The target is a cupin type-2 domain-containing protein from Alphaproteobacteria, or possibly one domain of it.

Target sequence: MKLPFVVAALIAASPAGAQTVDPTSFASDAEVKAKVAAMGAAMKPGQGFAWQPLVRDGETNAALEYWKKPGRPAVHPDQAEYAIVVAGAGTLISGGTLADAVVVKPDLTEGARIVGGKTRTLGPGDVMLIPAGVPHWFGITGDRLVLLGMKLPQRR

Starting binder: MTLEEFLEEIIREMEEIVEGSKDDEEKVERMDELARKAKRMWVKIEGDYGEDSRRVSREMRRALLKKGEETGDKEDYEWVINYFEQVVFWH

The two are predicted to dock like this:
Amino acid sequence: MKLPFVVAALIAASPAGAQTVDPTSFASDAEVKAKVAAMGAAMKPGQGFAWQPLVRDGETNAALEYWKKPGRPAVHPDQAEYAIVVAGAGTLISGGTLADAVVVKPDLTEGARIVGGKTRTLGPGDVMLIPAGVPHWFGITGDRLVLLGMKLPQRR
Amino acid sequence: MTLEEFLEEIIREMEEIVEGSKDDEEKVERMDELARKAKRMWVKIEGDYGEDSRRVSREMRRALLKKGEETGDKEDYEWVINYFEQVVFWH
């Protein structure tokens, strides 16, 4: 016998007149794992990518990227990309030059392939910083590669 | 092309994907094709990318969610909106 279950979330508001609000955005390890699981569960058959903010303040964020299929090789002309492997396994090709480059939006140029880059194997806990202007591409080993990523302005 | 023409085009195509696809795998395939097309079209639009992308997200969400209410396909319409935003604007 299954009973319907409705969970009402009670959001406690700060008292009126509080003088300081902590702007810190935070996600515990359990919350990260739950969000990764929820992202995987929500992806449709054949879906190769999902993206969800994890912590944020306005447009500044660190986000989860759930990859089941590789994206295109890319470069961010004015942003460094910081990433940590949260789950799964893959490869990183970085450096070299981006073949057949096409500007897609102000902070993103995509290309057909990377020529002359270096390949690295990726697994959970690996940390990377891809400087602004450096081509990169993520391959997937097995069934997924899940990254915690953020892009920050970087003058070069 | 103008931002308004872009907005009208993606709304029409996303509606066709929701209503005309045979299953979820086809919806994904067609949305991936649309995302590639949208990125190429966007390069031709002059303006402030940040403001324009937020406007497009807001307006397409409003229009397509209303279609979802009218047709009863709310979940599919929400999915195409969220997927477009993730692939084209947020990532």
């Amino acid at each position: 016998m299954k009973l319907p279950f409705v969970v009402a979330a009670l959001i406690a508001a700060s008292p009126a007149g509080a003088q300081t609000v902590d702007p810190t955005s935070f996600a515990s390890d359990a919350e990260v794992k739950a969000k990764v699981a929820a992202m995987g569960a929500a992806m449709k058959p054949g879906q190769g990518f999902a993206w969800q903010p994890l912590v944020r303040d306005g447009e500044t964020n660190a986000a989860l990227e759930y990859w089941k299929k590789p994206g295109r090789p890319a470069v961010h002309p004015d942003q460094a990309e910081y990433a940590i492997v949260v789950a799964g396994a893959g490869t990183l090709i970085s450096g070299g030059t981006l073949a057949d480059a096409v500007v897609v939006k102000p902070d993103l140029t995509e290309g057909a392939r990377i020529v002359g880059g270096k390949t690295r194997t990726l697994g959970p806990g690996d940390v990377m910083l891809i400087p602004a202007g450096v081509p990169h591409w993520f391959g997937i080993t097995g069934d997924r590669l899940v990254l915690l990523g953020m892009k920050l302005p970087q003058r070069r | 092309m103008t931002l308004e023409e872009f907005l009208e085009e993606i709304i029409r195509e996303m509606e066709e994907i929701v209503e005309g696809s045979k299953d979820d795998e086809e919806k994904v395939e067609r949305m991936d094709e649309l995302a590639r097309k949208a990125k190429r079209m966007w390069v031709k639009i002059e303006g402030d990318y940040g403001e324009d992308s937020r406007r497009v997200s807001r307006e397409m969400r409003r229009a397509l969610l209303k279609k979802g209410e009218e047709t009863g396909d709310k979940e599919d319409y929400e999915w195409v909106i969220n997927y477009f935003e993730q692939v084209v604007f947020w990532h």

All structures and effects on binding here are computed predictions, not measurements.

## Round 1

Q: The binder's last residue, His91, rests against target Phe49, Trp51, Glu65 and Trp67. What does H91Y do?

A: Predicted binding is essentially unchanged, so the starting design stays. Tyrosine keeps those neighbors and adds a backbone hydrogen bond to target Lys151. One flat ring probably substitutes for another on this largely aromatic patch.

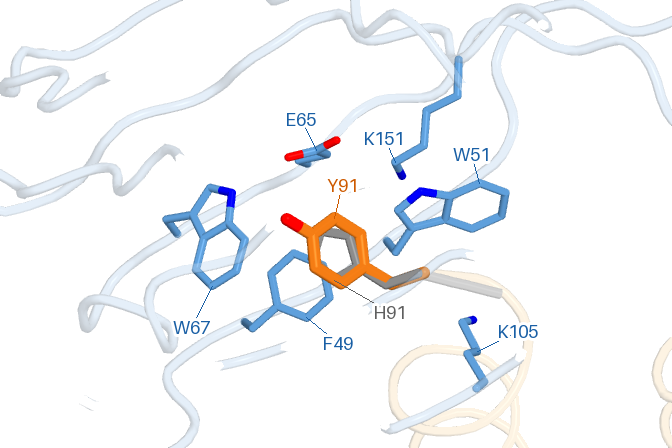
H91Y, with the old side chain gray, the new one orange, and target residues including Phe49, Trp51 and Trp67 blue. These views use one predicted model apiece and draw its polar contacts as dashes; the description keeps to bonds found in a majority of the models.

## Round 2

Q: Binder Asp24 forms a salt bridge with target Lys44, Tyr83 lies against target Gln47, and Phe89's backbone hydrogen-bonds to target Lys105. How does D24E/Y83A/F89A fare?

A: It scores far below the starting design and is discarded. The binder docks differently: Glu24 only grazes Lys44, Ala83 has no lasting contact, and Ala89 meets target Trp51. Removing two large rings may undermine the fit, but no mutation can be blamed individually.

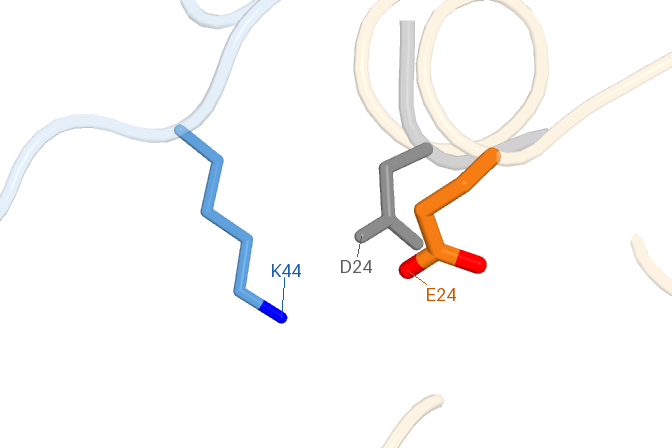
D24E beside target Lys44, with the old binder superimposed on the new pose.

## Round 3

Q: What happens when Y83R alone replaces the binder's ring against target Gln47?

A: It is predicted to be strongly deleterious and is dropped. Arginine still touches Gln47 and even hydrogen-bonds to the backbone of target Phe49, so the contacts do not explain the loss. A flexible, charged chain may support this region less well than a ring.

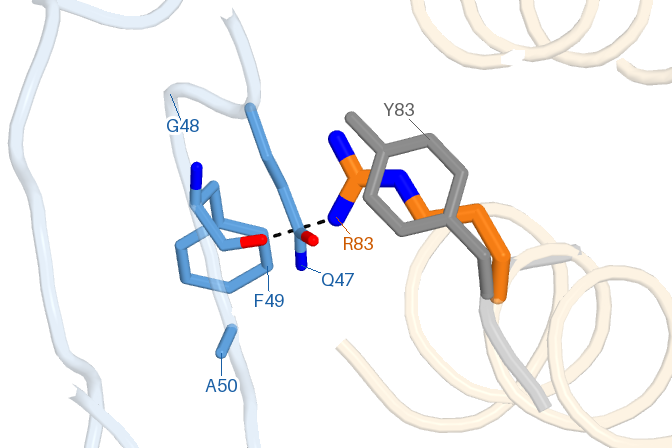
Y83R near target Gln47 and Phe49.

## Round 4

Q: Trp42, in the binder's second helix, makes no lasting contact with the target. What is the effect of W42L?

A: Predicted binding is improved, making this the best design so far. Leu42 does not engage the target either. Binder Val43 gains contact with target Lys105, while binder Glu25 and Lys39 ease away from target Pro45 and Val104, respectively. The benefit is probably indirect, perhaps through how the helix settles.

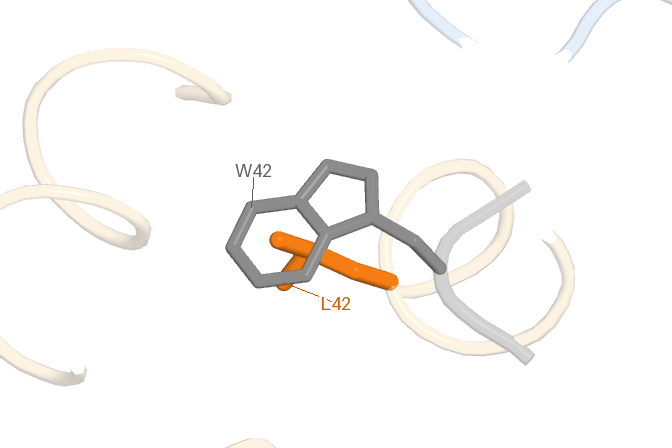
W42L, with no target residue close enough to show.

## Round 5

Q: With Leu42 in place, binder His91 touches the same patch and bonds through its backbone to target Lys151. How does H91F compare?

A: It is predicted to be neutral and is not kept. Phenylalanine preserves all these contacts, suggesting that histidine's ring nitrogens are dispensable.

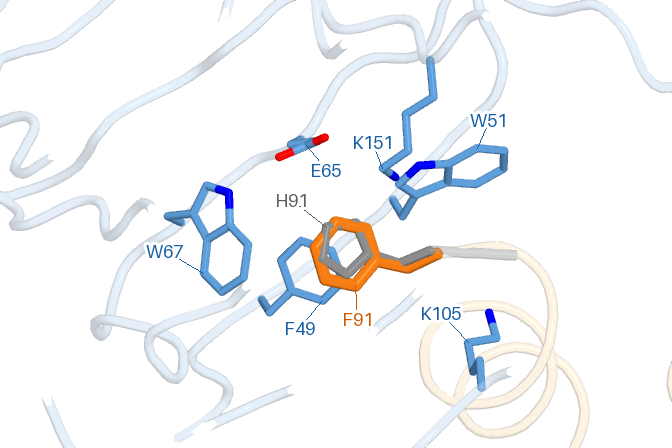
H91F among target Phe49, Trp51, Glu65 and Trp67.

## Round 6

Q: What does H91Y do at that patch in the Leu42 binder?

A: It scores level with the best design so far, so histidine stays. The contacts are the same, including the bond to target Lys151, and the hydroxyl apparently adds little.

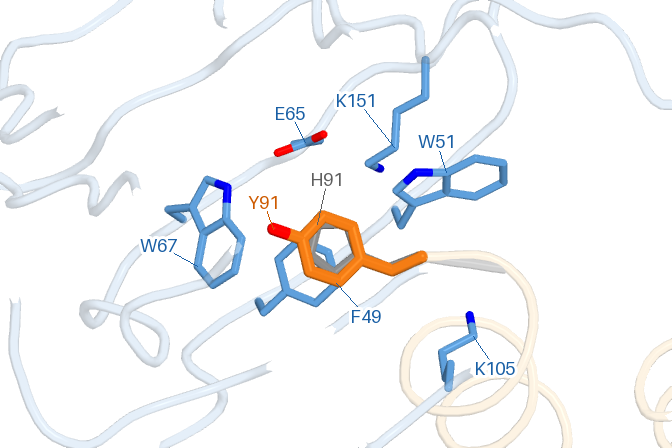
H91Y near target Phe49, Trp51, Trp67 and Lys151.

## Round 7

Q: Binder Lys39 pairs with target Glu110, Tyr49 leans on target Lys105 and Pro106, and Val88's backbone bonds to Lys105. What follows from K39Y/Y49P/V88I?

A: The combination underperforms badly in silico and is rejected. The binder shifts, and Tyr39 meets target Val104 and Lys105 in place of the salt bridge. Pro49 and Ile88 make no lasting contact, and the backbone bonds from binder positions 88 and 89 to Lys105 disappear. Proline may disturb the third helix, though its effect is not isolated.

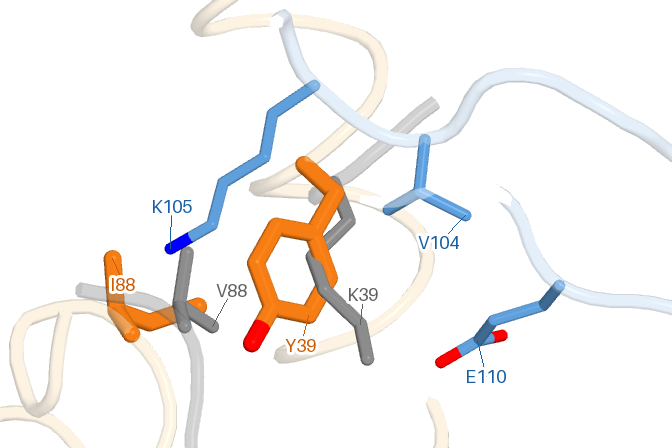
K39Y and V88I with target Val104, Lys105 and Glu110.

## Round 8

Q: Binder Gln86 touches target Trp51 and hydrogen-bonds to its backbone. How does Q86D fare?

A: Predicted binding is about the same, and glutamine is retained. Aspartate keeps the bond and also touches target Phe49, while binder His91 loses contact with target Trp51, Glu65 and Lys151. Either polar side chain seems able to serve here.

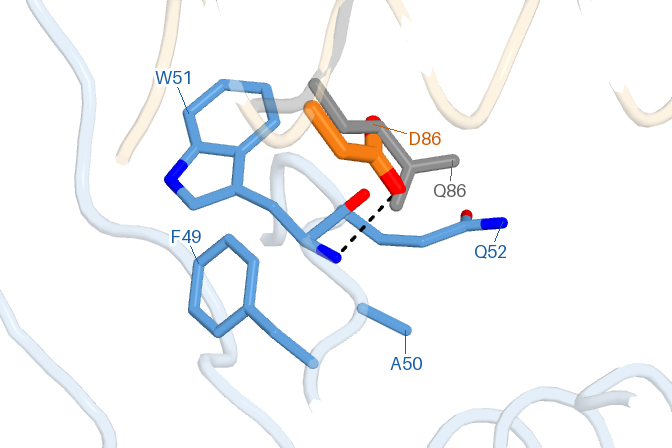
Q86D beside target Phe49 and Trp51.

## Round 9

Q: Binder Arg36 has no stable target partner, Phe89's backbone bonds to target Lys105, and Trp90 lies against target Trp51. What does R36Y/F89I/W90D do?

A: It outperforms the best design so far in silico, and all three mutations carry forward. Tyr36 meets target Arg72, while Ile89 and Asp90 keep their predecessors' contacts. Binder Arg40 now reaches target Val104 and Glu110, and binder Val43 reaches target Val103. Replacing a positive charge with a ring near Arg72 could help, but the credit cannot be divided.

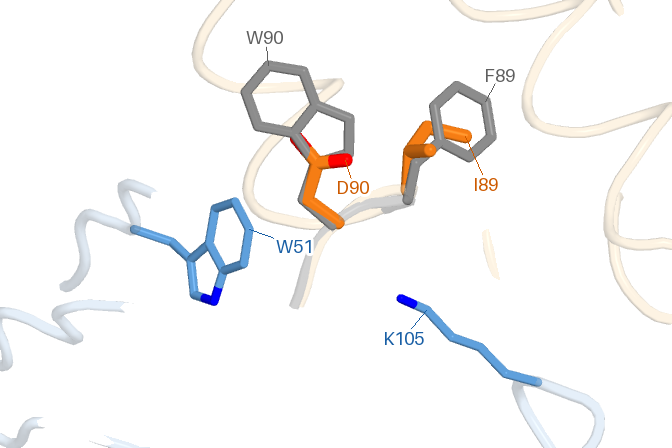
W90D and F89I with target Trp51 and Lys105.

## Round 10

Q: Binder Asp24 and Lys39 form salt bridges with target Lys44 and Glu110, respectively, and Glu25 brushes target Pro45. What is predicted for D24A/E25M/K39Y?

A: It is expected to reduce affinity sharply and is discarded. The binder adopts another pose, with Ala24 and Met25 near target Ile93 and Tyr39 without a lasting partner. Losing both charge pairs while adding hydrophobic surface may favor this different placement.

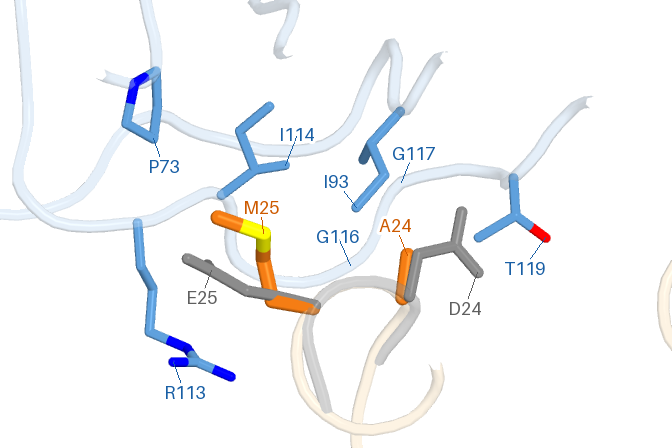
D24A and E25M near target Pro73, Ile93 and Arg113, with the old binder overlaid on the new pose.

## Round 11

Q: Binder Arg40 touches target Val104 and pairs with target Glu110, but lies near the positive target Arg72. How does R40V compare?

A: It is predicted to be neutral, so arginine remains. Valine only skims target Val102 and Val104. Relief from repulsion may offset the lost salt bridge, or neither may matter much.

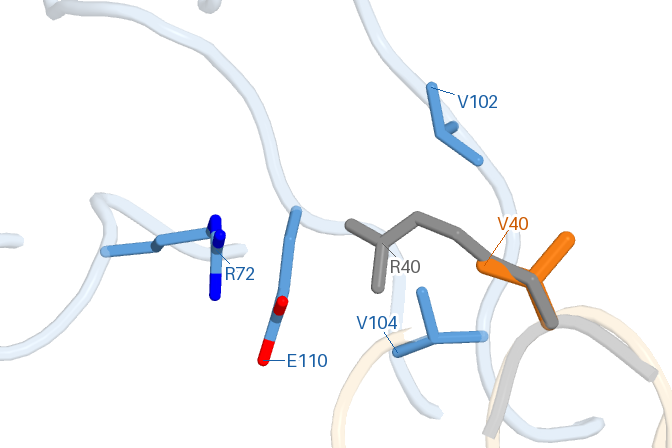
R40V with target Arg72, Val102, Val104 and Glu110.

## Round 12

Q: Binder Asp24 and Asp76 both pair with target Lys44, and Val28 nestles against the target's Lys44, Gly46 and Gln47. What does D24E/V28L/D76P do?

A: Predicted binding is reduced, and the mutations are dropped. Glu24 keeps its salt bridge, but Leu28 and Pro76 lose Lys44, and binder Arg40 loses its contacts. A looser hold on this target loop, or proline straining the fourth helix, could be responsible.

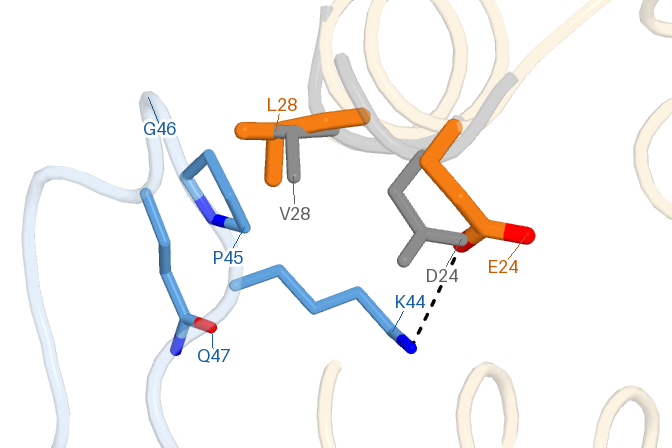
V28L and D24E along the target loop from Lys44 to Gln47.

## Round 13

Q: How does D76E alone affect the binder's pairing with target Lys44?

A: The variant scores about level with the best design so far and is not adopted. Glutamate keeps the salt bridge, suggesting that either acid can reach the flexible lysine. Binder Arg40 trades its partners for target Val102 at no apparent net cost.

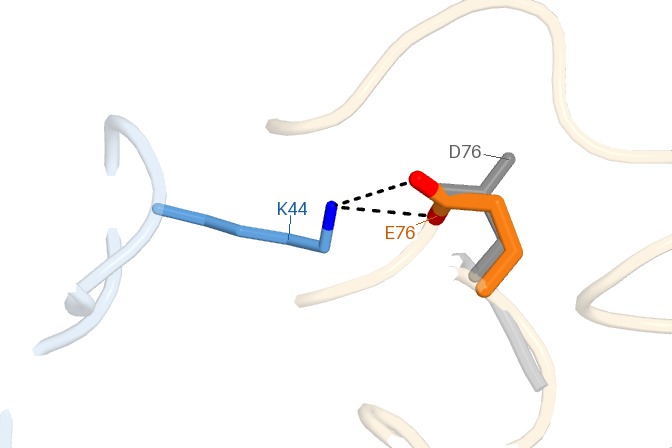
D76E beside target Lys44.

## Round 14

Q: Binder His91 now contacts target Phe49, Trp51 and Trp67, with its backbone bonded to target Lys151. What about H91L?

A: Predicted binding is greatly reduced, and histidine stays. Leucine only brushes target Trp51 and Arg56, and the Lys151 bond is gone. Since tyrosine and phenylalanine are tolerated, the patch seems to need a flat ring rather than hydrophobicity alone.

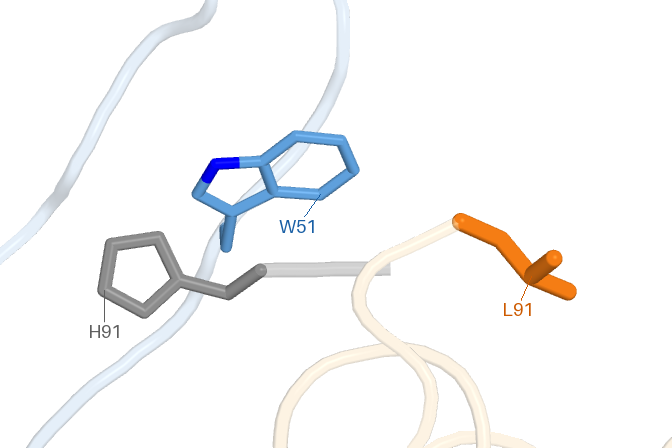
H91L near target Trp51, with the old binder superimposed on the new pose.

## Round 15

Q: Binder Val28 sits against target Lys44, Gly46 and Gln47. What is the effect of V28Y?

A: It underperforms in silico and is set aside. Tyrosine reaches target Gly48 and hydrogen-bonds to its backbone but loses Lys44, as leucine did. A compact side chain probably fits this loop better.

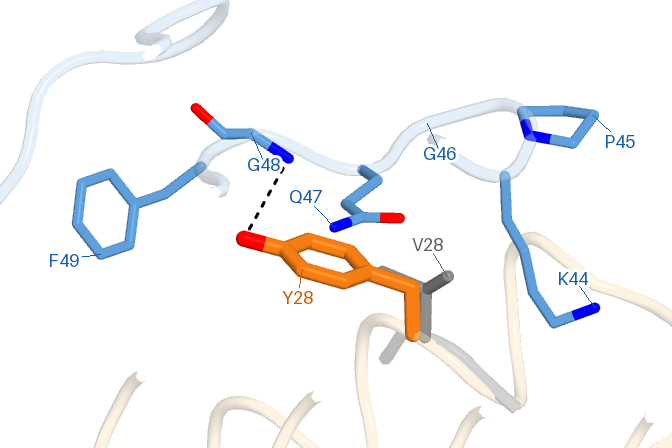
V28Y beside target Lys44, Gly46, Gln47 and Gly48.

## Round 16

Q: D24V removes the binder's charge at position 24, which pairs with target Lys44. How does it fare?

A: Predicted binding is essentially unchanged, and aspartate is retained. Valine still lies against Lys44, and binder Glu25 settles against target Pro45. This salt bridge appears dispensable, perhaps because binder Asp76 also serves that lysine.

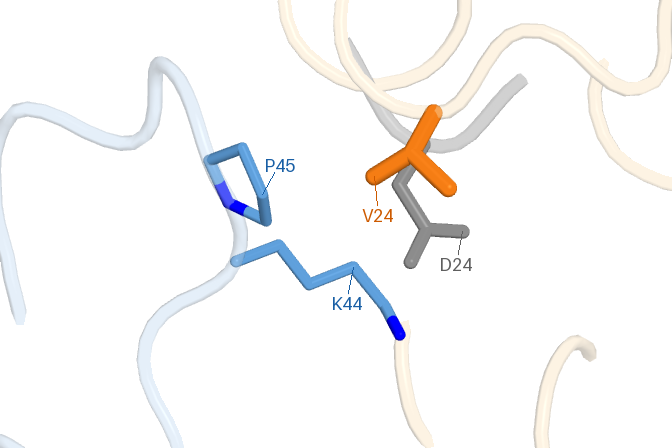
D24V with target Lys44 and Pro45.

## Round 17

Q: Binder Glu25 and Val87 lightly touch target Pro45 and Phe49, respectively, and Asp90 contacts target Trp51. What does E25N/V87E/D90A do?

A: It scores far below the best design so far and is rejected. Asn25 and Glu87 remain marginal contacts, Ala90 still meets Trp51, and neighboring binder residues rearrange their hydrogen bonds. A charge beside Phe49 may be unwelcome, but the contacts offer no clear explanation.

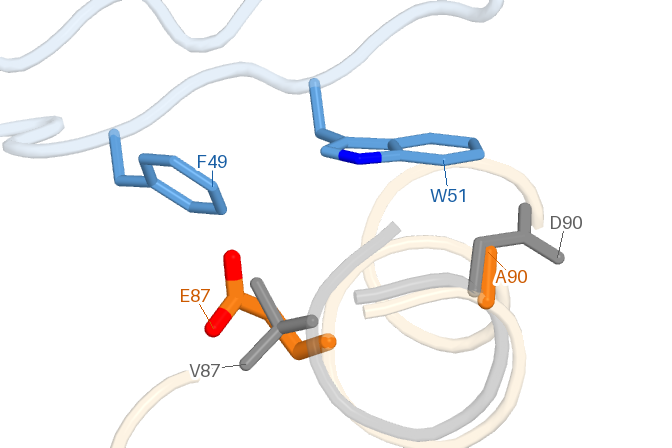
D90A and V87E near target Phe49 and Trp51.

## Round 18

Q: Binder Lys39 pairs with target Glu110, Tyr83 rests on target Gln47, and Val87 grazes target Phe49. How does K39V/Y83K/V87Y compare?

A: It is predicted to be severely deleterious and is dropped. The binder's placement is too uncertain for contacts to be read. The result echoes the earlier losses of Tyr83, although any of these mutations could contribute.

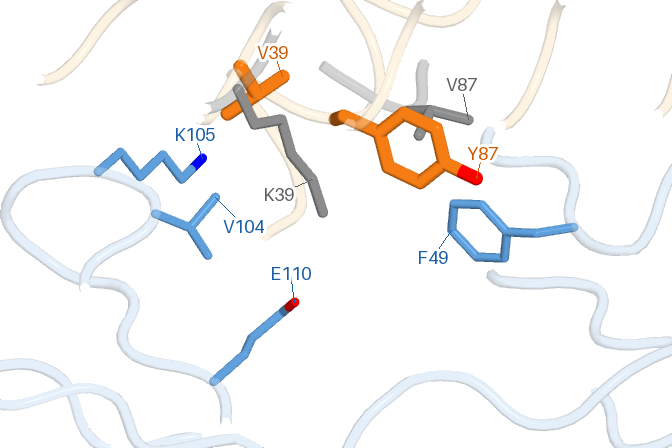
K39V and V87Y with target Phe49, Val104, Lys105 and Glu110.

## What the predictions favor

The best design overall carries R36Y/W42L/F89I/W90D. Its predicted binding is far better than the starting design's, and its interface is modelled with confidence.

Final binder: MTLEEFLEEIIREMEEIVEGSKDDEEKVERMDELAYKAKRMLVKIEGDYGEDSRRVSREMRRALLKKGEETGDKEDYEWVINYFEQVVIDH

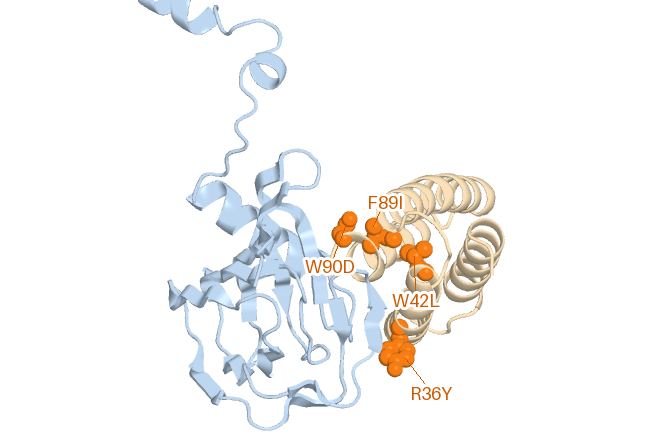
The final complex, with the target pale blue, the binder pale orange and the mutated side chains as orange spheres.

Single mutations give the clearest guidance. The predictions favor an aromatic ring at binder position 91 against target Phe49, Trp51 and Trp67, tyrosine at 83 against target Gln47, and compact valine at 28 beside target Lys44. Away from the interface, leucine is preferred to tryptophan at 42. Binder positions 24 and 40 tolerate valine, 76 accepts either acid, and 86 can bond to the target's Trp51 backbone with glutamine or aspartate.

Other preferences rest on grouped mutations. The predictions favor Tyr36, Ile89 and Asp90 together, along with keeping binder Lys39 paired with target Glu110, and binder Tyr49 and the backbone at 88 and 89 engaged with target Lys105. They argue against leucine at 91, arginine at 83, extra bulk at 28 and, less certainly, proline within the binder's helices.